Reading a nanobody interface one variant at a time

The target is a plasmid stabilization system protein from an unclassified Flavobacterium, possibly a single domain of it: MVPKEIVWSTLSEIQFKTILEFYYYRNGNANYSMKFLSEVEDLLETLSKTPFIGRLTSNKFTRVIPVKKYLIFYEIRENTIEIVAFWDNRQDSEKRKVR

The starting binder is a 126-residue nanobody: QVQLVESGGGPVEAGGSLRLSCAASGRTSRIKLMAWFRQAPGKEREFLSVLIVRVSVTSIADSVKGRFTMSRDPAKITVYLQMNGLKPEDTAVYYCAASRRYDSDGNPNPDDYDDWGQGTQVTVSS

Computed backbone of the complex, before any changes:
Amino acid sequence: MVPKEIVWSTLSEIQFKTILEFYYYRNGNANYSMKFLSEVEDLLETLSKTPFIGRLTSNKFTRVIPVKKYLIFYEIRENTIEIVAFWDNRQDSEKRKVR
Amino acid sequence: QVQLVESGGGPVEAGGSLRLSCAASGRTSRIKLMAWFRQAPGKEREFLSVLIVRVSVTSIADSVKGRFTMSRDPAKITVYLQMNGLKPEDTAVYYCAASRRYDSDGNPNPDDYDDWGQGTQVTVSS
Repeated sequence: MVPKEIVWSTLSEIQFKTILEFYYYRNGNANYSMKFLSEVEDLLETLSKTPFIGRLTSNKFTRVIPVKKYLIFYEIRENTIEIVAFWDNRQDSEKRKVR
Repeated sequence: QVQLVESGGGPVEAGGSLRLSCAASGRTSRIKLMAWFRQAPGKEREFLSVLIVRVSVTSIADSVKGRFTMSRDPAKITVYLQMNGLKPEDTAVYYCAASRRYDSDGNPNPDDYDDWGQGTQVTVSS
């Protein structure tokens, strides 16, 4: 299978940047932000090659996959995977359905 | 291959300000981090700041926090170092550096950077 290109929506870019800035603010440096970025990139590389690994949500076209305490919501297009949301996975009973 | 070109250095009086620029060209799509270092005569290269290109989040070394600020051009891989309240001890060659990998330790070591500019001289007179 040809790997799909990862593209980020404006919303998901803002959400991801906010998370990285929170860790920067909390820790006073970019160290954890760099580590988290590395983990997300490894996951997205896997996703580019195996797009269907995330759990299909109730709308039947958006999928979800966890990273740390966050959820990545994405949609599979013809040649791309679009990251559509990136947010905190706290106190949601539905998170137990990840793949 | 990435080429980095610093500019904006020169002589400045104590208390003055300078804005350094670093333009990246070549295969820039793989750049993950951009950083500023400096090297005073007889000293090791000192980390000043790093920017995560993806999201423009920065870290600033404690020694210059409050005086120096790193930023980037939103349209291209060009980074800046705004230096305020300059002191004679800020006299050094200032280097721009780029890395294609994230460093989980957070205080980037010069050895972790793949590409370096030739440097720009900053000389602060008293």

The site is a mostly helical surface between the target's Glu13 and Glu41, joined by Trp8 from a strand. Residues are numbered sequentially along each chain, not by an antibody scheme, and all mutations are in the binder. Every structure and outcome here is a computer prediction, with nothing measured. The starting nanobody has no reliable modelled pose, so its contacts are unknown.

The first variant combines T58N and S59D in CDR2 with Y102T and D103T in CDR3. Together they are expected to reduce affinity. The variant cannot be placed reliably either, and no single mutation can be blamed.

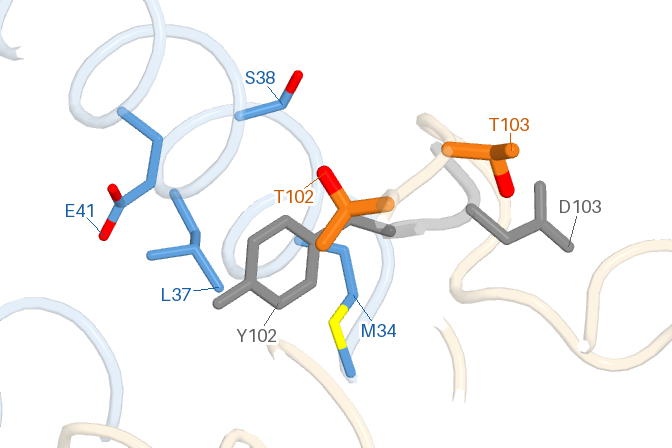
Y102T and D103T near the target's Met34, Leu37, Ser38 and Glu41, with old side chains gray, new ones orange and target residues blue. Each close-up shows one of several predicted models, with close polar atoms joined by dashes; some don't hold up in repeat predictions, and the text doesn't count them.

T58P, again made on the starting design, puts proline into CDR2. Affinity is expected to fall. Proline restricts the backbone and removes its amide hydrogen, but without a pose that explanation is a guess.

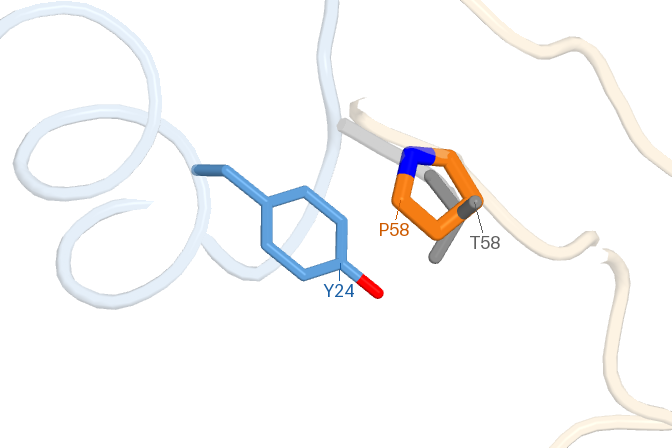
T58P with the target's Tyr24.

I52W exchanges a branched aliphatic residue in CDR2 for the largest aromatic one. This is expected to reduce affinity, and the pose remains uncertain, leaving no contacts to interpret.

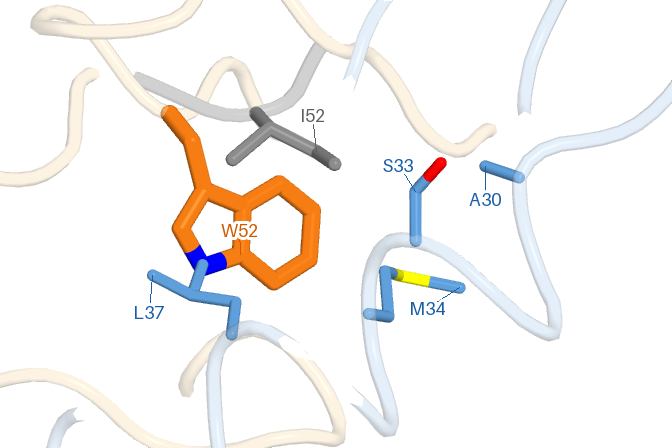
I52W with the target's Ala30, Ser33, Met34 and Leu37.

The next variant pairs R54L in CDR2 with R100T, D103S and P108K in CDR3. The set is expected to enhance affinity and becomes the best design so far, now with a credible pose. The binder's Leu54 rests against the target's Phe16 and Lys17. In CDR3, Ser103 grazes the target's Met34 and Ser38, Lys108 brushes the target's Asn31, and Thr100 has no consistent partner. Leucine plausibly suits an aromatic ring and a lysine's hydrocarbon stem better than arginine does, although this variant cannot divide the credit.

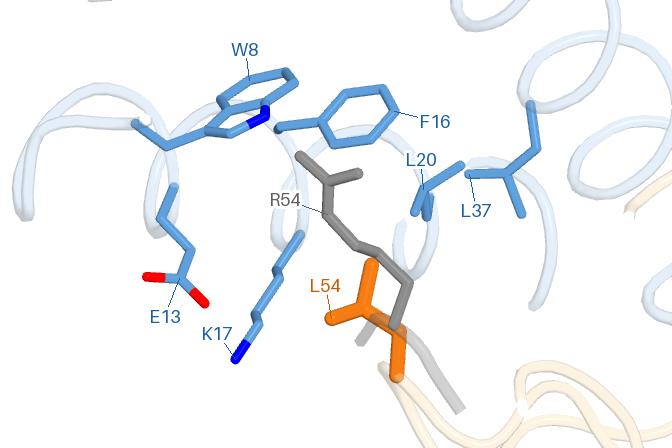
R54L with the target's Trp8, Glu13, Phe16, Lys17, Leu20 and Leu37.

Y102F removes the hydroxyl from a CDR3 tyrosine that lies against the target's Met34, Leu37, Ser38 and Glu41. The expected result is a large reduction in affinity, and the pose becomes unreliable. Since the ring is retained, the hydroxyl seems to matter, perhaps as a partner for the polar end of this patch.

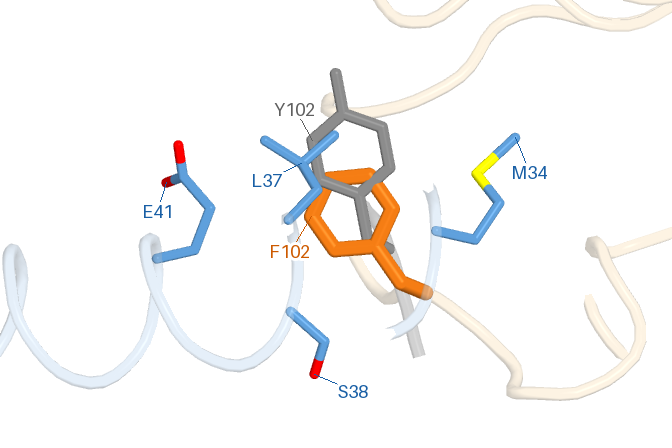
Y102F with the target's Met34, Leu37, Ser38 and Glu41.

N109E adds a negative charge at a CDR3 position with no lasting target contact. It is expected to enhance affinity and is carried forward. Glu109 has no consistent partner on the target either, so the contacts do not explain the gain.

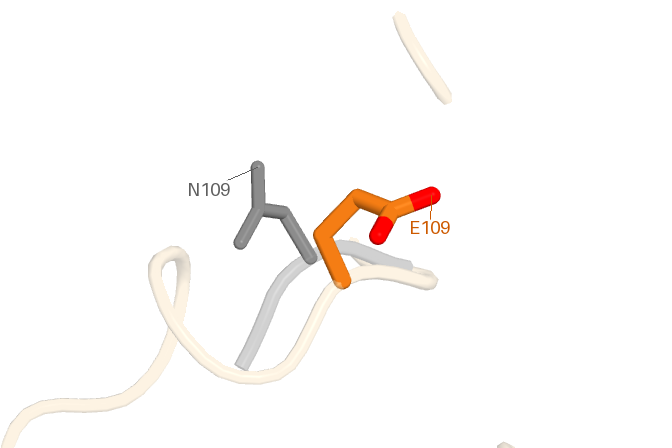
N109E, with no target residue close enough to be drawn.

I52F, V57I, S103A and G106N then arrive together. The binder's Ile52 sits against the target's Ala30, Ser33, Met34 and Leu37, and its Val57 against the target's Tyr24. Its Ser103 and Gly106 skim the target's Met34, with the serine also near the target's Ser38. Affinity is expected to drop sharply, and no dependable pose remains. Three of the replacements add bulk, so crowding is possible, but none is isolated.

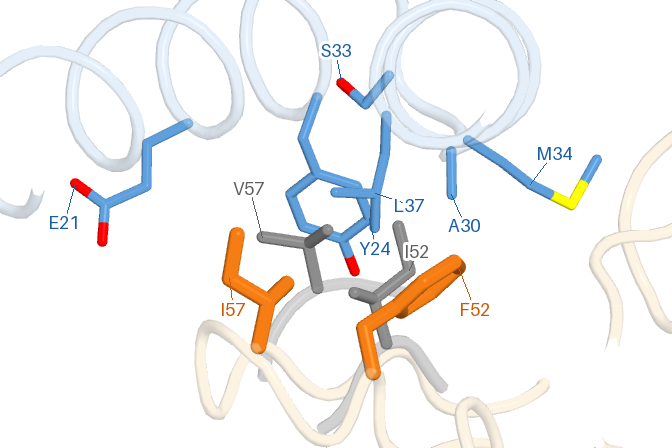
I52F and V57I with the target's Glu21, Tyr24, Ala30, Ser33, Met34 and Leu37.

L33S changes a CDR1 leucine that leans on the target's Met34. This one mutation is expected to reduce affinity greatly and leaves the placement uncertain. Serine is short and polar, so it probably cannot supply the nonpolar cover that leucine gives the methionine.

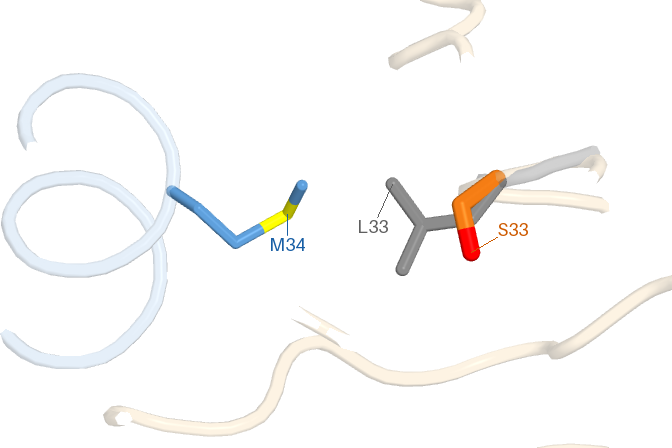
L33S with the target's Met34, the variant overlaid on the earlier design's pose.

Another variant combines V50T, T58I, Y102F and G106V. The binder's Val50 packs against the target's Met34, which its Gly106 just reaches, and its Thr58 forms a backbone-to-backbone hydrogen bond with the target's Ala30. Its Tyr102 now covers the target's Leu37, Ser38 and Glu41. A large loss of affinity is expected, with no trustworthy pose. Y102F was very costly alone and could account for this, so we learn little about the other three.

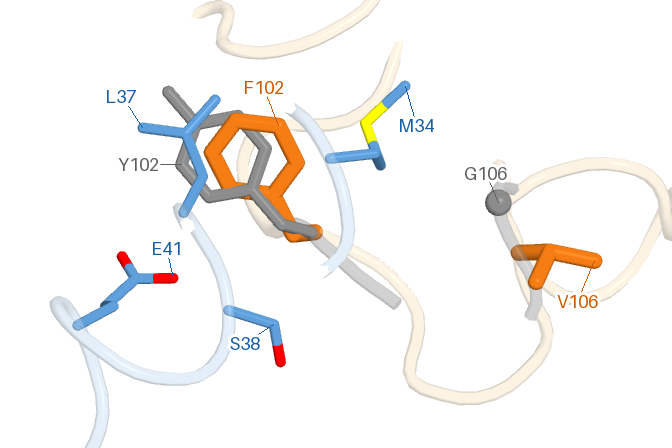
Y102F and G106V with the target's Met34, Leu37, Ser38 and Glu41, the variant overlaid on the earlier design's pose.

L54I swaps the leucine touching the target's Phe16 and Lys17 for its isomer. It is expected to reduce affinity. Ile54 meets the target's Leu20 in place of those two residues. Isoleucine branches closer to the backbone, which suggests that shape matters here as well as hydrophobicity.

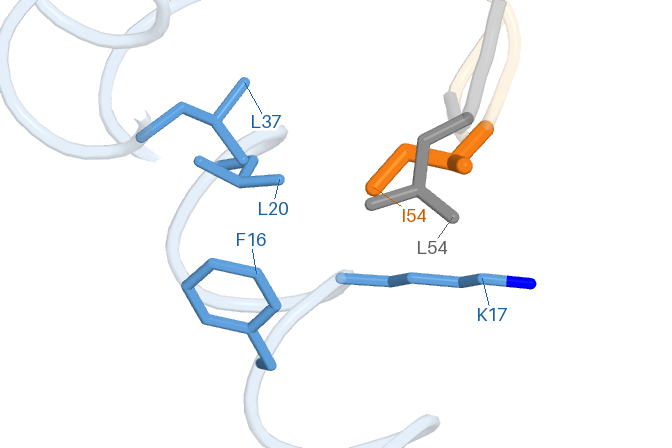
L54I with the target's Phe16, Lys17, Leu20 and Leu37.

I52M, Y102T, G106D and K108Q alter the binder's contacts with the target's Ala30 to Leu37 at position 52 and Leu37 to Glu41 at position 102, plus glancing ones with the target's Met34 and Asn31. The combination is expected to reduce affinity severely, and the nanobody no longer settles in a clear position. Losing the tyrosine is a reasonable suspect, though any of the four could contribute.

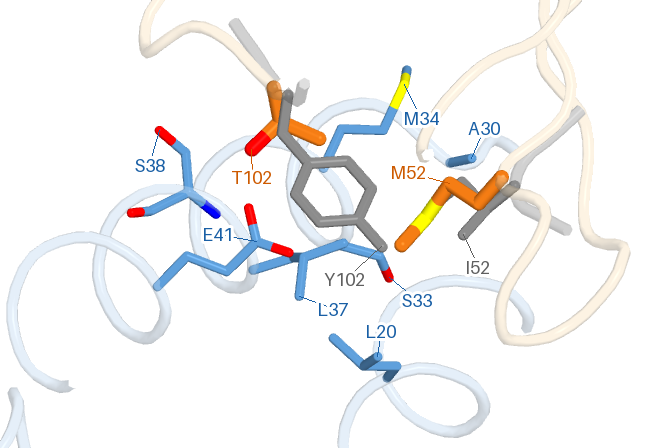
I52M and Y102T with the target's Leu20, Ala30, Ser33, Met34, Leu37, Ser38 and Glu41.

Y102K places a positive charge where the tyrosine meets the target's Leu37, Ser38 and Glu41. Expected affinity falls steeply, and the pose is lost. Lysine could in principle pair with the glutamate, but it lacks a flat packing surface. Taken with Y102F, this suggests the position needs both ring and hydroxyl.

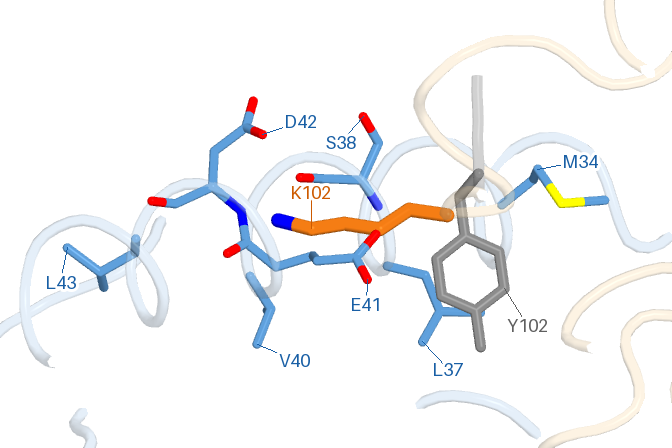
Y102K with the target's Met34, Leu37, Ser38, Val40, Glu41, Asp42 and Leu43, the variant overlaid on the earlier design's pose.

L54K brings lysine to the position that contacts the target's Phe16 and Lys17. It is expected to reduce affinity by a wide margin, and no convincing pose emerges. A positive charge probably fits poorly beside a nonpolar patch and another lysine, which would also argue against the original arginine.

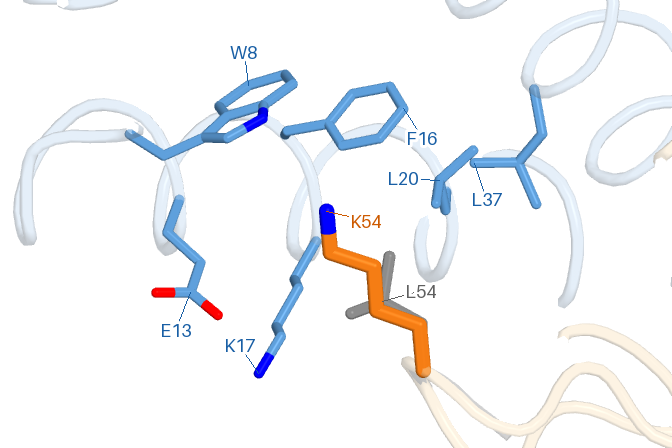
L54K with the target's Trp8, Glu13, Phe16, Lys17, Leu20 and Leu37.

V50P replaces a CDR2 valine that touches the target's Met34. A major reduction in affinity is expected, and the binder's position becomes unclear. Proline may disturb the backbone leading into the loop as well as removing the valine's packing.

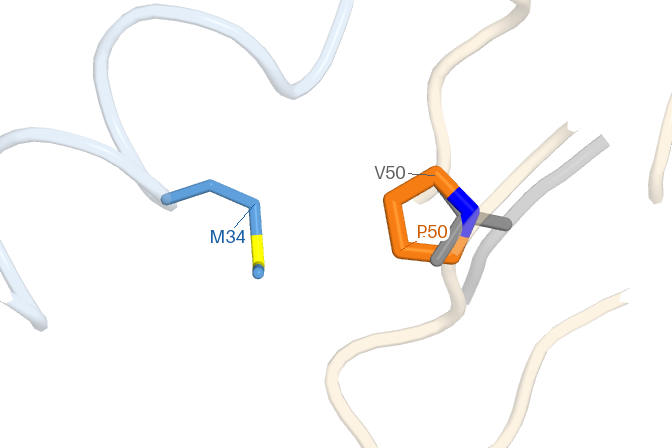
V50P with the target's Met34.

S103G removes a CDR3 side chain that only skims the target's Met34 and Ser38. Affinity is expected to be much lower, again without a dependable pose. Such light contacts hardly explain the effect, but glycine may make the loop too flexible next to the binder's Tyr102.

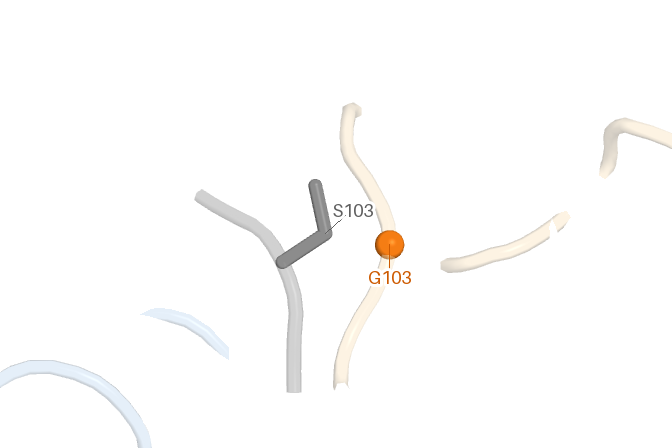
S103G, with no target residue close enough to be drawn.

S59W puts a large ring in place of a CDR2 serine that hydrogen bonds to the backbone of the target's Ala30 and Asn31, and to the Asn31 side chain. It is expected to enhance affinity and gives a new best design so far. The pose shifts, and Trp59 spreads across the target's Leu20, Tyr24, Ala30, Ser33 and Met34. The binder's Val57 now reaches the target's Lys17, its Asn107 meets the target's Met34, and its Gly106 backbone hydrogen bonds to the target's Asn31. Meanwhile, the binder's Ile52 leaves the target's Ala30 and Ser33, and its Leu54 leaves the target's Lys17. Covering a broad, largely nonpolar patch probably outweighs the serine's hydrogen bonds, though the rearrangement may also help.

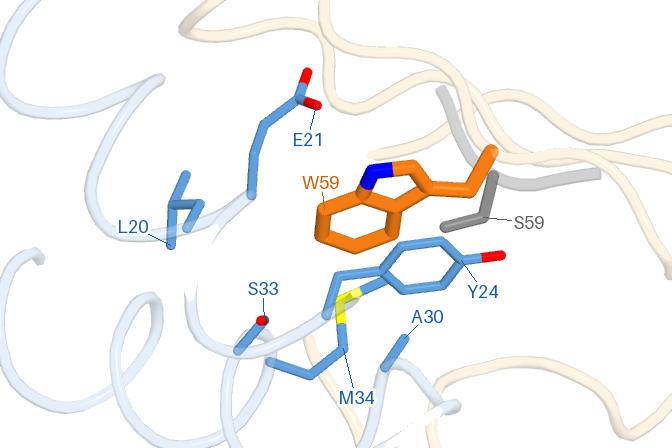
S59W with the target's Leu20, Glu21, Tyr24, Ala30, Ser33 and Met34, the old binder overlaid on the new pose.

V57L lengthens the CDR2 side chain resting on the target's Lys17. The mutation is expected to reduce affinity. Leu57 keeps that contact and adds the target's Leu20 and Glu21, while the binder's Val55 gains packing with the target's Glu13 and a backbone hydrogen bond to the target's Lys17. However, the binder's Val50 loses the target's Met34. The larger residue may nudge the loop away from the methionine, so that added contacts make a poorer fit overall.

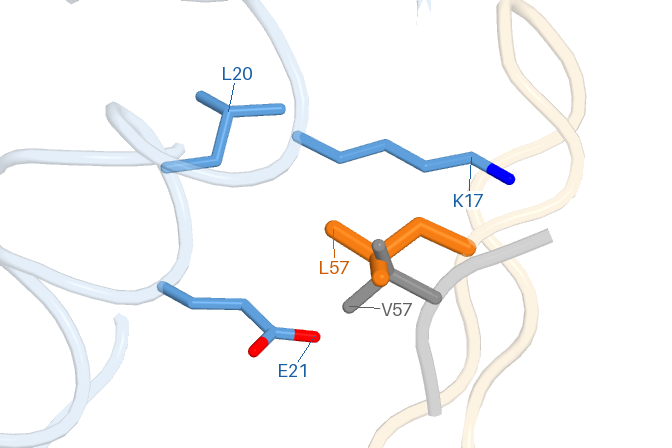
V57L with the target's Lys17, Leu20 and Glu21.

The best design overall carries R54L, S59W, R100T, D103S, P108K and N109E. Its affinity is expected to be far higher than that of the start, although its modelled interface earns only moderate confidence.

Its sequence is: QVQLVESGGGPVEAGGSLRLSCAASGRTSRIKLMAWFRQAPGKEREFLSVLIVLVSVTWIADSVKGRFTMSRDPAKITVYLQMNGLKPEDTAVYYCAASTRYSSDGNKEPDDYDDWGQGTQVTVSS

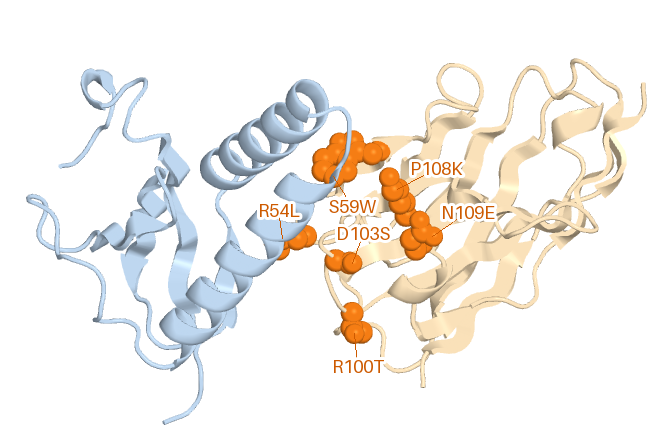
The final complex, with the target pale blue, the binder pale orange and side chains that differ from the start as orange spheres.

The predictions favor a binder that surrounds the target's Met34, using Leu33, Val50, Ile52, Trp59, Tyr102 and Asn107. Position 59 suits a broad aromatic ring that also reaches the target's Leu20 and Tyr24. Position 102 suits tyrosine, which in the final model packs along the helix and hydrogen bonds to the target's Glu41. The binder's Lys32, never varied, forms a salt bridge with that same glutamate. At the other end, leucine is favored at position 54, against the target's Trp8 and Phe16, with the binder's compact Val55 and Val57 beside the target's Lys17. Serine at 103 and glutamate at 109 are also preferred, for reasons the contacts leave open.

The predictions argue against serine at 33, proline at 50, lysine or isoleucine at 54, leucine at 57, phenylalanine or lysine at 102, and glycine at 103. Tryptophan at 52 and proline at 58 are disfavored too, though only in a background with no reliable pose. Above all, they favor close-fitting nonpolar cover around the target's Met34, with polar partners for the target's Glu41 and Asn31 at its edges.